Fitting a helical minibinder to 5-formyltetrahydrofolate cyclo-ligase

The site considered here, on 5-formyltetrahydrofolate cyclo-ligase from Oscillospiraceae, poses a problem of mixed chemistry. Arginines and a lysine lie alongside prolines, aromatic rings, an aspartate and glycine-rich loops. A binder has to cover the nonpolar surfaces while compensating any charged or polar group that it takes away from water.

The target sequence is MEIAEEKKALRREVRMAERAIPLEEKLRSDERILTRLRTLSEYQNADTVFCFVGTPHEIDTRPILLDVLSSGRRLCVPRCLAGHRMEPVVIRSLDDLSPGAYDILEPVASCQVLQSDEVDFTVVPCLSCDRSGHRLGRGGGYYDRFLANYRGRAAMVCRESLMRRRIPADLYDQTIEILVTDAQIYHCRTDGM

The starting design, a minibinder of 87 residues, is MSEYARLARQYLAAVADLRSGQGSIERVRELDRRKLELDPEQSRRALEHRLEYLRAEAEEDGLEGLLAELEAVNEEMMARYEELRRR

Folding the sequences together gives this model.
């Protein structure tokens, strides 16, 4: 079975598993993920944090966004561009977000755009991941494209129950060094394969 | 959060339900109708662009059928937008 077909089947399985998680468990999971993320020195020491705005059925990142803002650090969030690209855009409050062309909350046009080398720490979304640092994304390749040129620190966030033992990976898939779940923090081995 | 933003989140949830084999295209259509009545210009912008995101994912995930259904809803809503523009 080709890696692409394995990924497709796994995305379907994981989406079903995510929908089966009770709402109260998701709410507790979101809180615990923030608590653990705040213990990372890489997160604490970042002056500029890039974090996604969670859509339905993703981790609710609003607490993370507010944590960065309340600490006086610079927060940026993604704006989607043509060609499966995205750019980090600074926001000063959640009021800088409104539905964009994709009906996803995005920063308003007047907000400052950053280059990836201005970002110290990125919070990376995934549907699933494994302890080796492989990530199963939504399939559009937005984060793989962003991460290819990114030199800052990164952690992916995932609910513990949605992790899998092995995520199929090809030569071009980016790995992430840190995984934060609602149960623990994993420091993933990255062999540079 | 504005009422449009609330409806937009419900739209995203309804599409996610369809990707999971649940929910209905009629829910999506109803949400779009309400968004269009509430803010026609923001709806028009969304109708023109929002499927670009799903197209990027559809090829990898085998979502061509869902994409076709959502494109049909987009066409219906764009026609309704043009009617509202004329009064």
């Amino acid at each position: 079975m080709e890696i692409a077909e394995e990924k497709k089947a796994l995305r379907r399985e994981v989406r079903m598993a995510e929908r089966a998680i009770p709402l109260e468990e998701k709410l507790r999971s979101d809180e615990r993920i923030l608590t653990r993320l705040r213990t990372l020195s890489e997160y604490q020491n970042a002056d500029t944090v890039f974090c996604f705005v969670g859509t339905p059925h993703e981790i609710d990142t609003r607490p993370i966004l507010l944590d960065v803002l309340s600490s006086g650090r610079r927060l940026c969030v993604p704006r989607c561009l043509a060609g499966h690209r995205m750019e980090p855009v600074v926001i000063r409050s959640l009021d800088d977000l409104s539905p964009g062309a994709y009906d996803i909350l995005e920063p308003v046009a007047s907000c400052q755009v950053l280059q990836s080398d201005e970002v110290d720490f990125t919070v990376v979304p995934c549907l699933s991941c494994d302890r080796s640092g492989h990530r199963l994304g939504r399939g559009g390749g937005y984060y793989d494209r962003f991460l290819a040129n990114y030199r800052g620190r990164a952690a992916m966030v995932c609910r513990e129950s949605l992790m899998r033992r092995r995520i199929p990976a090809d030569l071009y898939d980016q790995t992430i060094e840190i995984l934060v779940t609602d149960a623990q923090i994993y420091h993933c081995r990255t062999d540079g394969m | 959060m504005s009422e449009y933003a609330r409806l937009a989140r419900q739209y995203l949830a309804a599409v996610a339900d369809l990707r999971s084999g649940q929910g209905s295209i009629e829910r999506v259509r109803e949400l779009d109708r309400r968004k269009l009545e509430l803010d026609p210009e923001q709806s028009r912008r969304a109708l023109e662009h929002r499927l670009e995101y799903l197209r990027a994912e559809a090829e990898e995930d085998g979502l061509e059928g869902l994409l076709a259904e959502l494109e049909a809803v987009n066409e219906e809503m764009m026609a309704r937008y043009e009617e509202l523009r004329r009064r």

All structures here are models, and every effect on binding comes from a calculation rather than an experiment. The binder faces the target mainly with helices 1 and 3. Each trial mutates the best design so far, called the parent, and is compared with it.

Trial 1 makes the mutation E60->D in binder helix 3, and as a result predicted affinity holds. The glutamate forms a salt bridge with target R11 and rests against G139, whereas the aspartate, shorter by a methylene group, only grazes target K8 and R11. Other contacts also lapse, including the salt bridge from binder R50 to target D103. These losses do not explain the even outcome, though keeping a negative charge near basic residues may help. The parent retains E60.

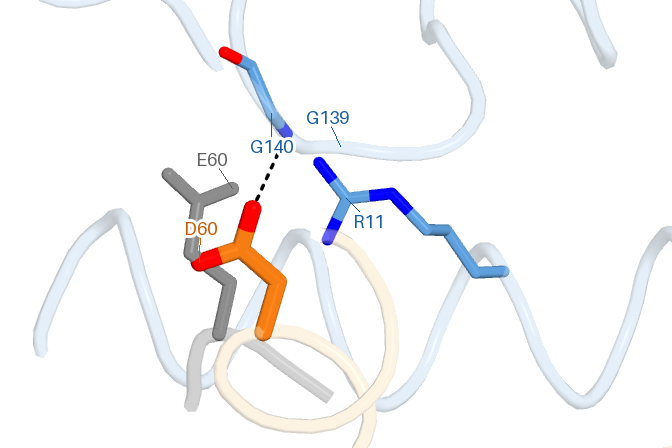
Binder E60->D beside target R11, G139 and G140, with the old side chain in gray, the new one in orange and target residues in blue. Throughout, dashed lines are the polar contacts of just the one model drawn; the description keeps to bonds found in a majority of the models.

In trial 2, Q22->N, placed in the loop after the parent's first helix, leaves predicted binding about where it was. The glutamine lies against target R19 and hydrogen bonds to it. The shorter asparagine keeps the contact without the bond, which suggests that this bond is worth little, as is common where water can substitute. Q22 stays.

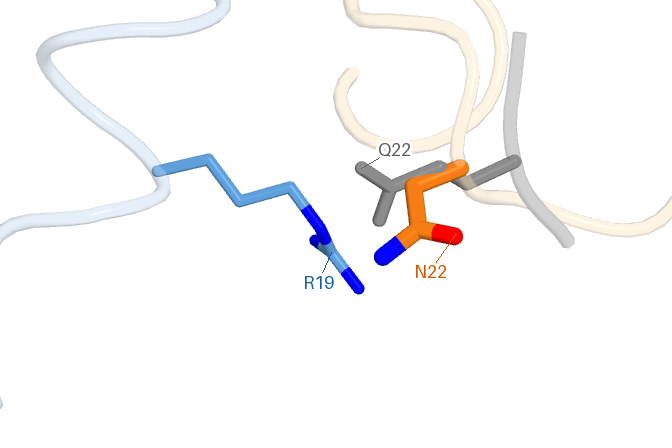
Binder Q22->N beside target R19.

Trial 3 tests R19->Q in binder helix 1, and its modelled effect is to strengthen binding. The binder's arginine sits close to target R15 and R138, placing positive charge beside positive charge. Glutamine is polar but neutral, and only brushes R15. The backbone of binder E59 gains a hydrogen bond to target K8, while binder R50 and E52 lose contacts around target Y102 and D103. Relief of repulsion is the likely benefit: a side chain can improve an interface simply by ceasing to oppose it. This design becomes the parent.

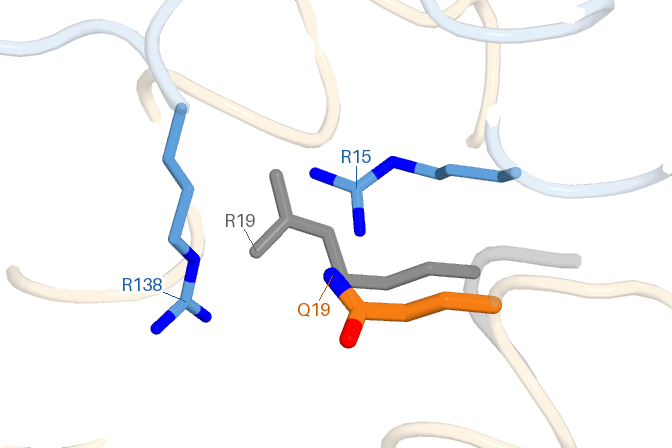
Binder R19->Q near target R15 and R138.

Trial 4 pairs A13->E with S20->A in helix 1, and the prediction is a better binder. Both positions keep their partners, with residue 13 against target P56 and residue 20 against target R19. Binder D61 regains a salt bridge to target R11, while binder A16 leaves target H57 and the E59 backbone bond disappears. Added negative charge may suit this basic site, and alanine favors a helix more than serine does, but the trial cannot apportion the credit. Both mutations are carried forward.

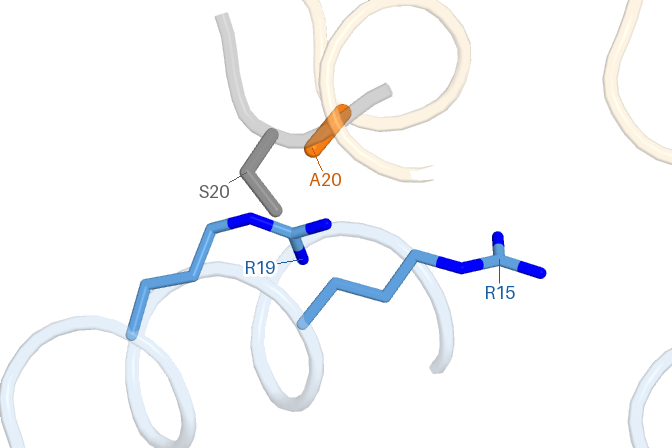
Binder S20->A, one of the paired mutations, beside target R15 and R19.

In trial 5, N74->S in binder helix 4 is predicted to weaken binding. Neither residue has a lasting contact with the target. Some distant contacts form and others break, including the hydrogen bond from binder R9 to the target G54 backbone and the D61 salt bridge to target R11. Nothing at position 74 explains these shifts. The parent is unchanged.

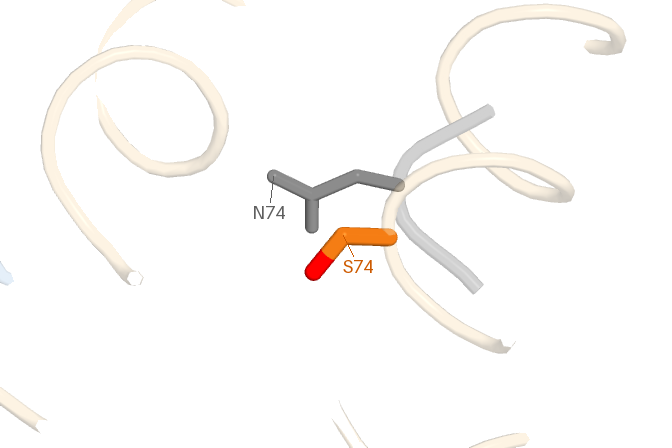
Binder N74->S, with no target residue close enough to be drawn.

When trial 6 introduces D17->S in helix 1, the computed verdict is a large impairment of binding. The binder's aspartate forms a salt bridge with target R19 and a hydrogen bond with H57. Serine, shorter and uncharged, holds neither partner, and binder Y53 also loses touch with target Y142. The carboxylate appears to be an anchor that a hydroxyl cannot replace, and D17 is kept.

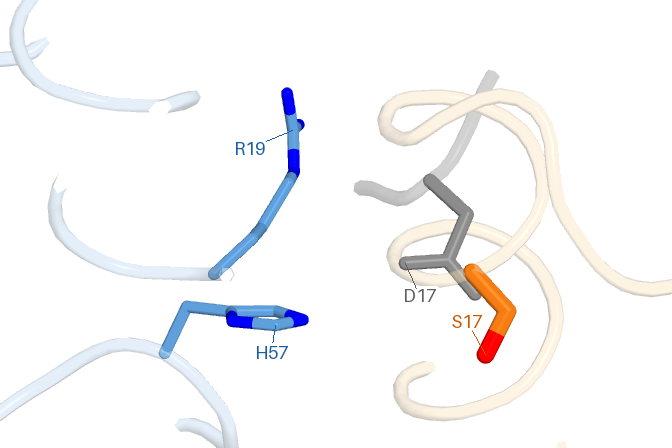
Binder D17->S near target R19 and H57.

Trial 7 makes E57->Y in helix 3, and predicted affinity falls sharply. The binder's glutamate lies along target R138 and forms a salt bridge with it. Tyrosine instead contacts target H84 and hydrogen bonds there, while binder Y4 loses its hold on target D103. The new interaction apparently cannot repay the loss of a charge partner for R138. The mutation is dropped.

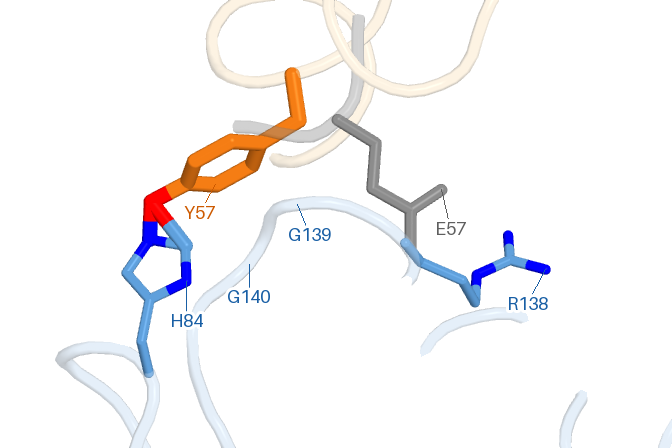
Binder E57->Y among target H84, R138, G139 and G140.

In trial 8, K35->F in helix 2 and H49->Q in helix 3 together shift predicted binding very unfavorably. In the parent, K35 forms a salt bridge with target D103, and H49 rests on target A101 and Y102. The mutant cannot be placed reliably on the target, so its contacts are unknown. Phenylalanine cannot pair with a carboxylate and glutamine lacks histidine's flat ring, so either change could be responsible. Neither is kept.

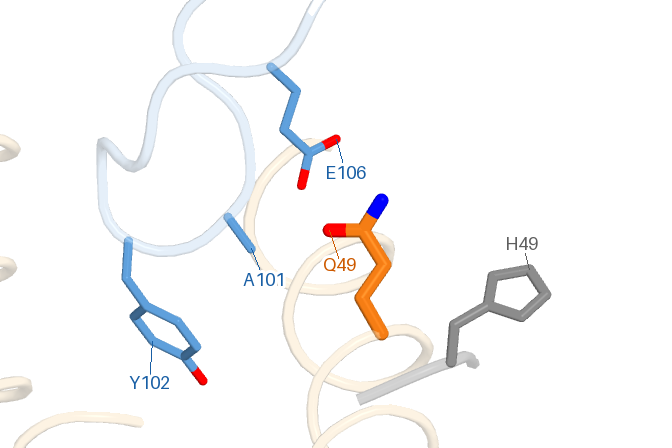
Binder H49->Q, one of the paired mutations, near target A101, Y102 and E106.

Trial 9 combines R9->E in helix 1 with E60->D, and the modelled effect is weaker binding. Binder E9 still touches target P56 but loses the arginine's hydrogen bond to the G54 backbone, a bond that a carboxylate cannot donate. Binder D60 exchanges the salt bridge to target R11 for contacts with R11 and G139 and hydrogen bonds involving backbone atoms, one at G140. Since E60->D alone was roughly neutral, suspicion falls on R9->E, although that earlier test used a different parent. Both mutations are dropped.

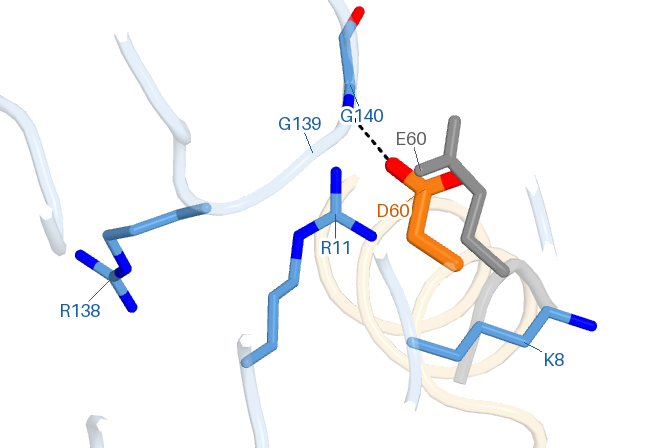
Binder E60->D, one of the paired mutations, among target K8, R11, R138, G139 and G140.

Trial 10 brings together L12->V in helix 1 and A46->Q in helix 3, giving what is expected to be a worse binder. The binder's leucine spans target P56 and I104. Valine touches T55, P56 and D103 but no longer reaches I104. Glutamine at 46 gains hydrogen bonds to the target backbone at P99 and G100, where alanine only skimmed the loop, yet binder Q42 loses its G100 bond and Y4 leaves D103. The new bonds may largely replace old ones while nonpolar contact suffers, but the two effects are not separated. The parent stands.

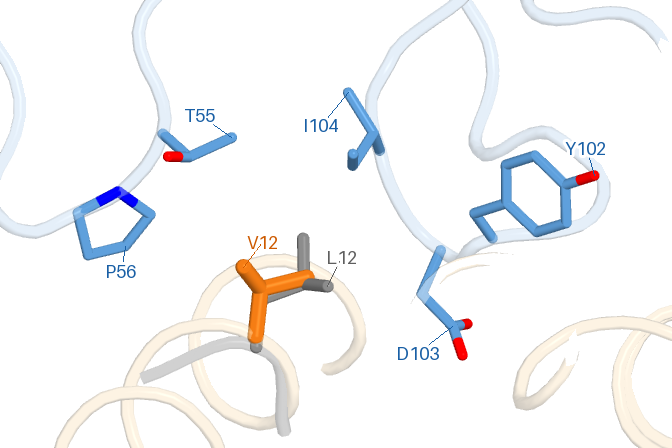
Binder L12->V, one of the paired mutations, among target T55, P56, Y102, D103 and I104.

In trial 11, D17->W is predicted to weaken binding. Tryptophan gives up the links to target R19 and H57 and settles against target L23. The whole binder shifts, bringing its R9 close to the like-charged target R62 and drawing its Y53 away from target I104 and Y142. Both a small polar residue and a large aromatic one have now fared worse than aspartate, which points to the carboxylate as the useful feature. D17 remains.

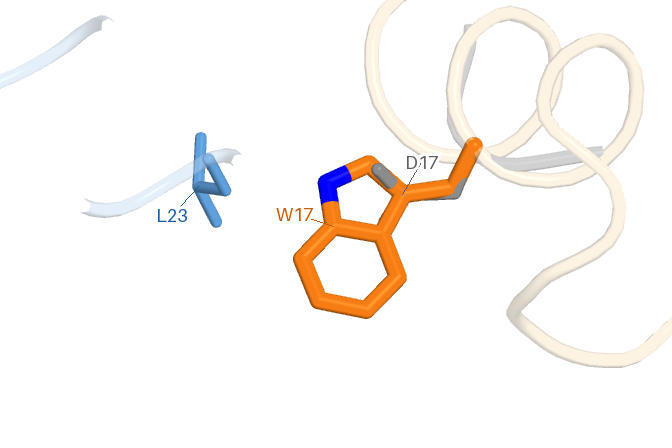
Binder D17->W near target L23, with the old binder laid onto the new pose.

Trial 12 introduces A8->G and L12->Y, both in helix 1, and the computed verdict is much poorer binding. Glycine loses the alanine's contact with target D103 and generally makes a helix less stable. Tyrosine keeps target I104 and hydrogen bonds to the Y102 backbone, but gives up P56. Neither replacement tried at position 12 spans both nonpolar partners as leucine does, although each came with a second mutation that may share the blame. The pair is discarded.

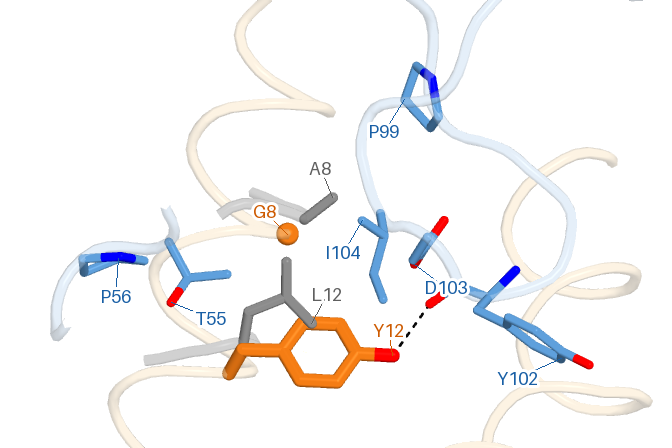
Binder L12->Y and A8->G near target T55, P56, P99, Y102, D103 and I104.

Trial 13 makes E52->P within helix 3, and predicted affinity drops steeply. The glutamate has only glancing contact with target A82, G83, H84 and Y102, and proline makes no persistent contact. Proline lacks the amide hydrogen that a helix needs, so it probably distorts this one. Consistent with that, binder Y53 loses target I104 and Y142, and binder E57 no longer lies along target R138. The parent keeps E52.

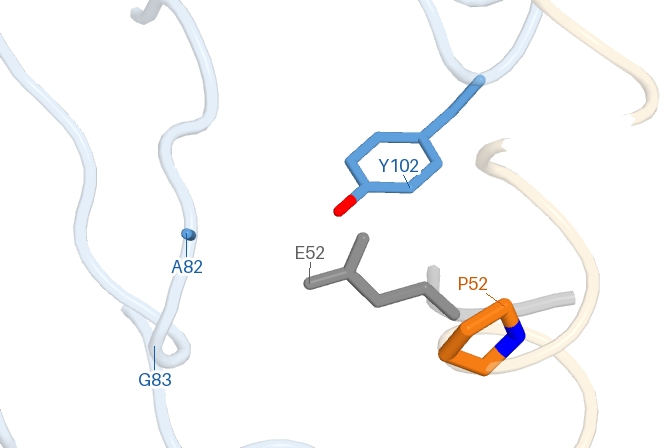
Binder E52->P near target A82, G83 and Y102.

In trial 14, Y4->F and E57->M, placed together in the parent, move predicted binding strongly in the unfavorable direction. Phenylalanine still covers target P99 but, lacking the hydroxyl, loses the hydrogen bond and contact with D103. Methionine resembles glutamate in length but has no charge, and does not hold target R138. This echoes E57->Y, though the separate cost of Y4->F is unknown. Neither mutation is kept.

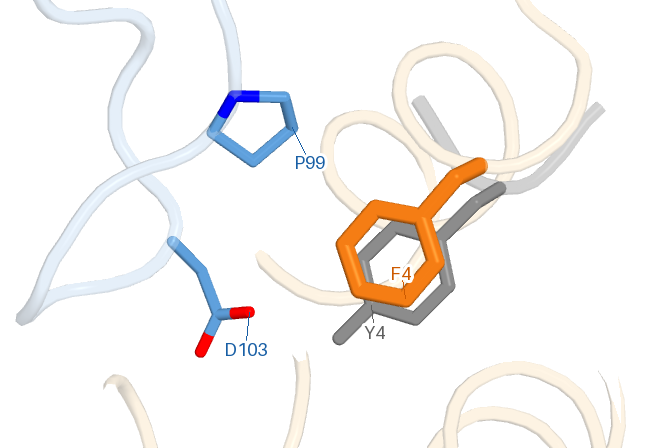
Binder Y4->F, one of the paired mutations, beside target P99 and D103.

Trial 15 tests R45->V in helix 3, and its modelled effect is to strengthen binding. The binder's arginine only skirts target P99, G100 and A101, whereas valine sits against A101, with no other contact changes noted. A compact nonpolar group plausibly suits the alanine's methyl better than a long, flexible, charged one. This design becomes the parent.

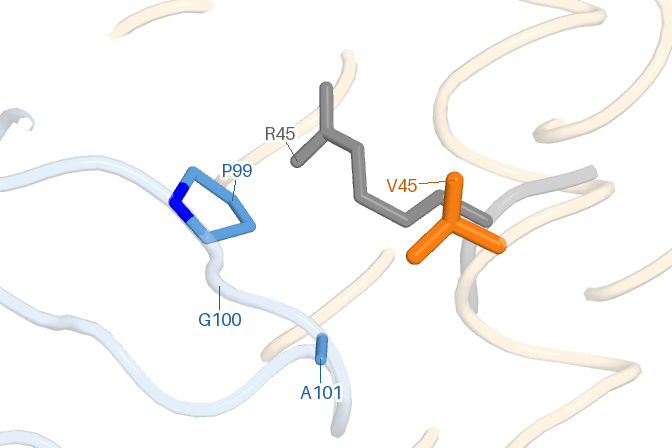
Binder R45->V beside target P99, G100 and A101.

Trial 16 makes E57->A, and the prediction is a far worse binder. Alanine loses the salt bridge to target R138 and the contacts with R138 and G139. As in the other trials at this position, binder Y4 loses its hydrogen bond to target D103, and binder D17 its bond to target H57. Aromatic, flexible and small replacements all accompany large losses, so the charge pair probably helps to seat the whole binder. E57 is retained.

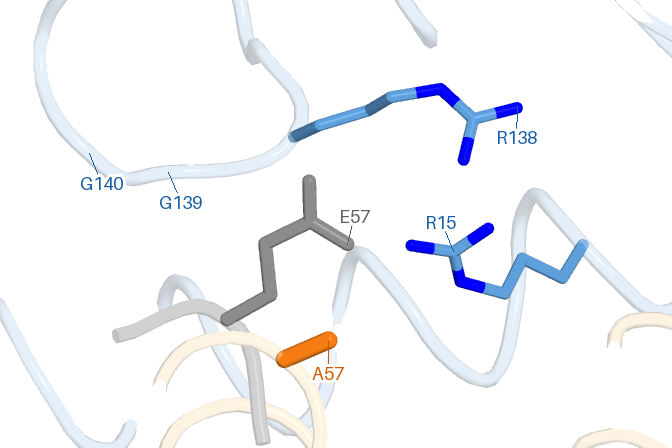
Binder E57->A near target R15, R138, G139 and G140.

The best design overall is the one from trial 15. It carries A13->E, R19->Q, S20->A and R45->V, has a confidently modelled interface, and is predicted to bind far better than the starting design.

Its sequence is MSEYARLARQYLEAVADLQAGQGSIERVRELDRRKLELDPEQSRVALEHRLEYLRAEAEEDGLEGLLAELEAVNEEMMARYEELRRR

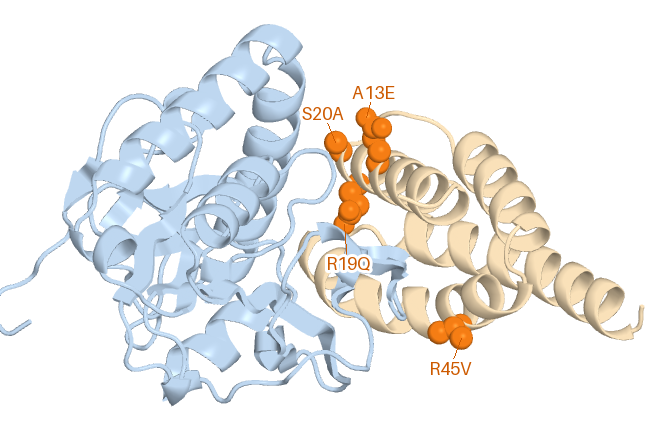
The final complex, with the target in pale blue, the binder in pale orange and the side chains that differ from the start as orange spheres.

The predictions favor a binder that meets this target's arginines with carboxylates. The clearest cases are binder E57 against target R138 and binder D17 against target R19 and H57. Binder E60 and D61 add salt bridges in the region of target R11 and R15, although position 60 tolerated a shorter acid. Neutral glutamine is preferred to arginine at binder position 19, and compact valine at position 45, beside target A101.

With less certainty, since they changed only in pairs, the predictions favor E13 and A20, a leucine at 12 spanning target P56 and I104, a small A8, and a ring at 49 over target A101 and Y102. The same caution applies to R9 as a donor to the target G54 backbone, and to Y4 and K35 as partners for target D103. Binder Y53 lies against target Y102, I104 and Y142, but was never itself varied. The things to avoid are positive charge beside target R15 and R138, proline within helix 3, and giving up an anchoring salt bridge for a new contact elsewhere.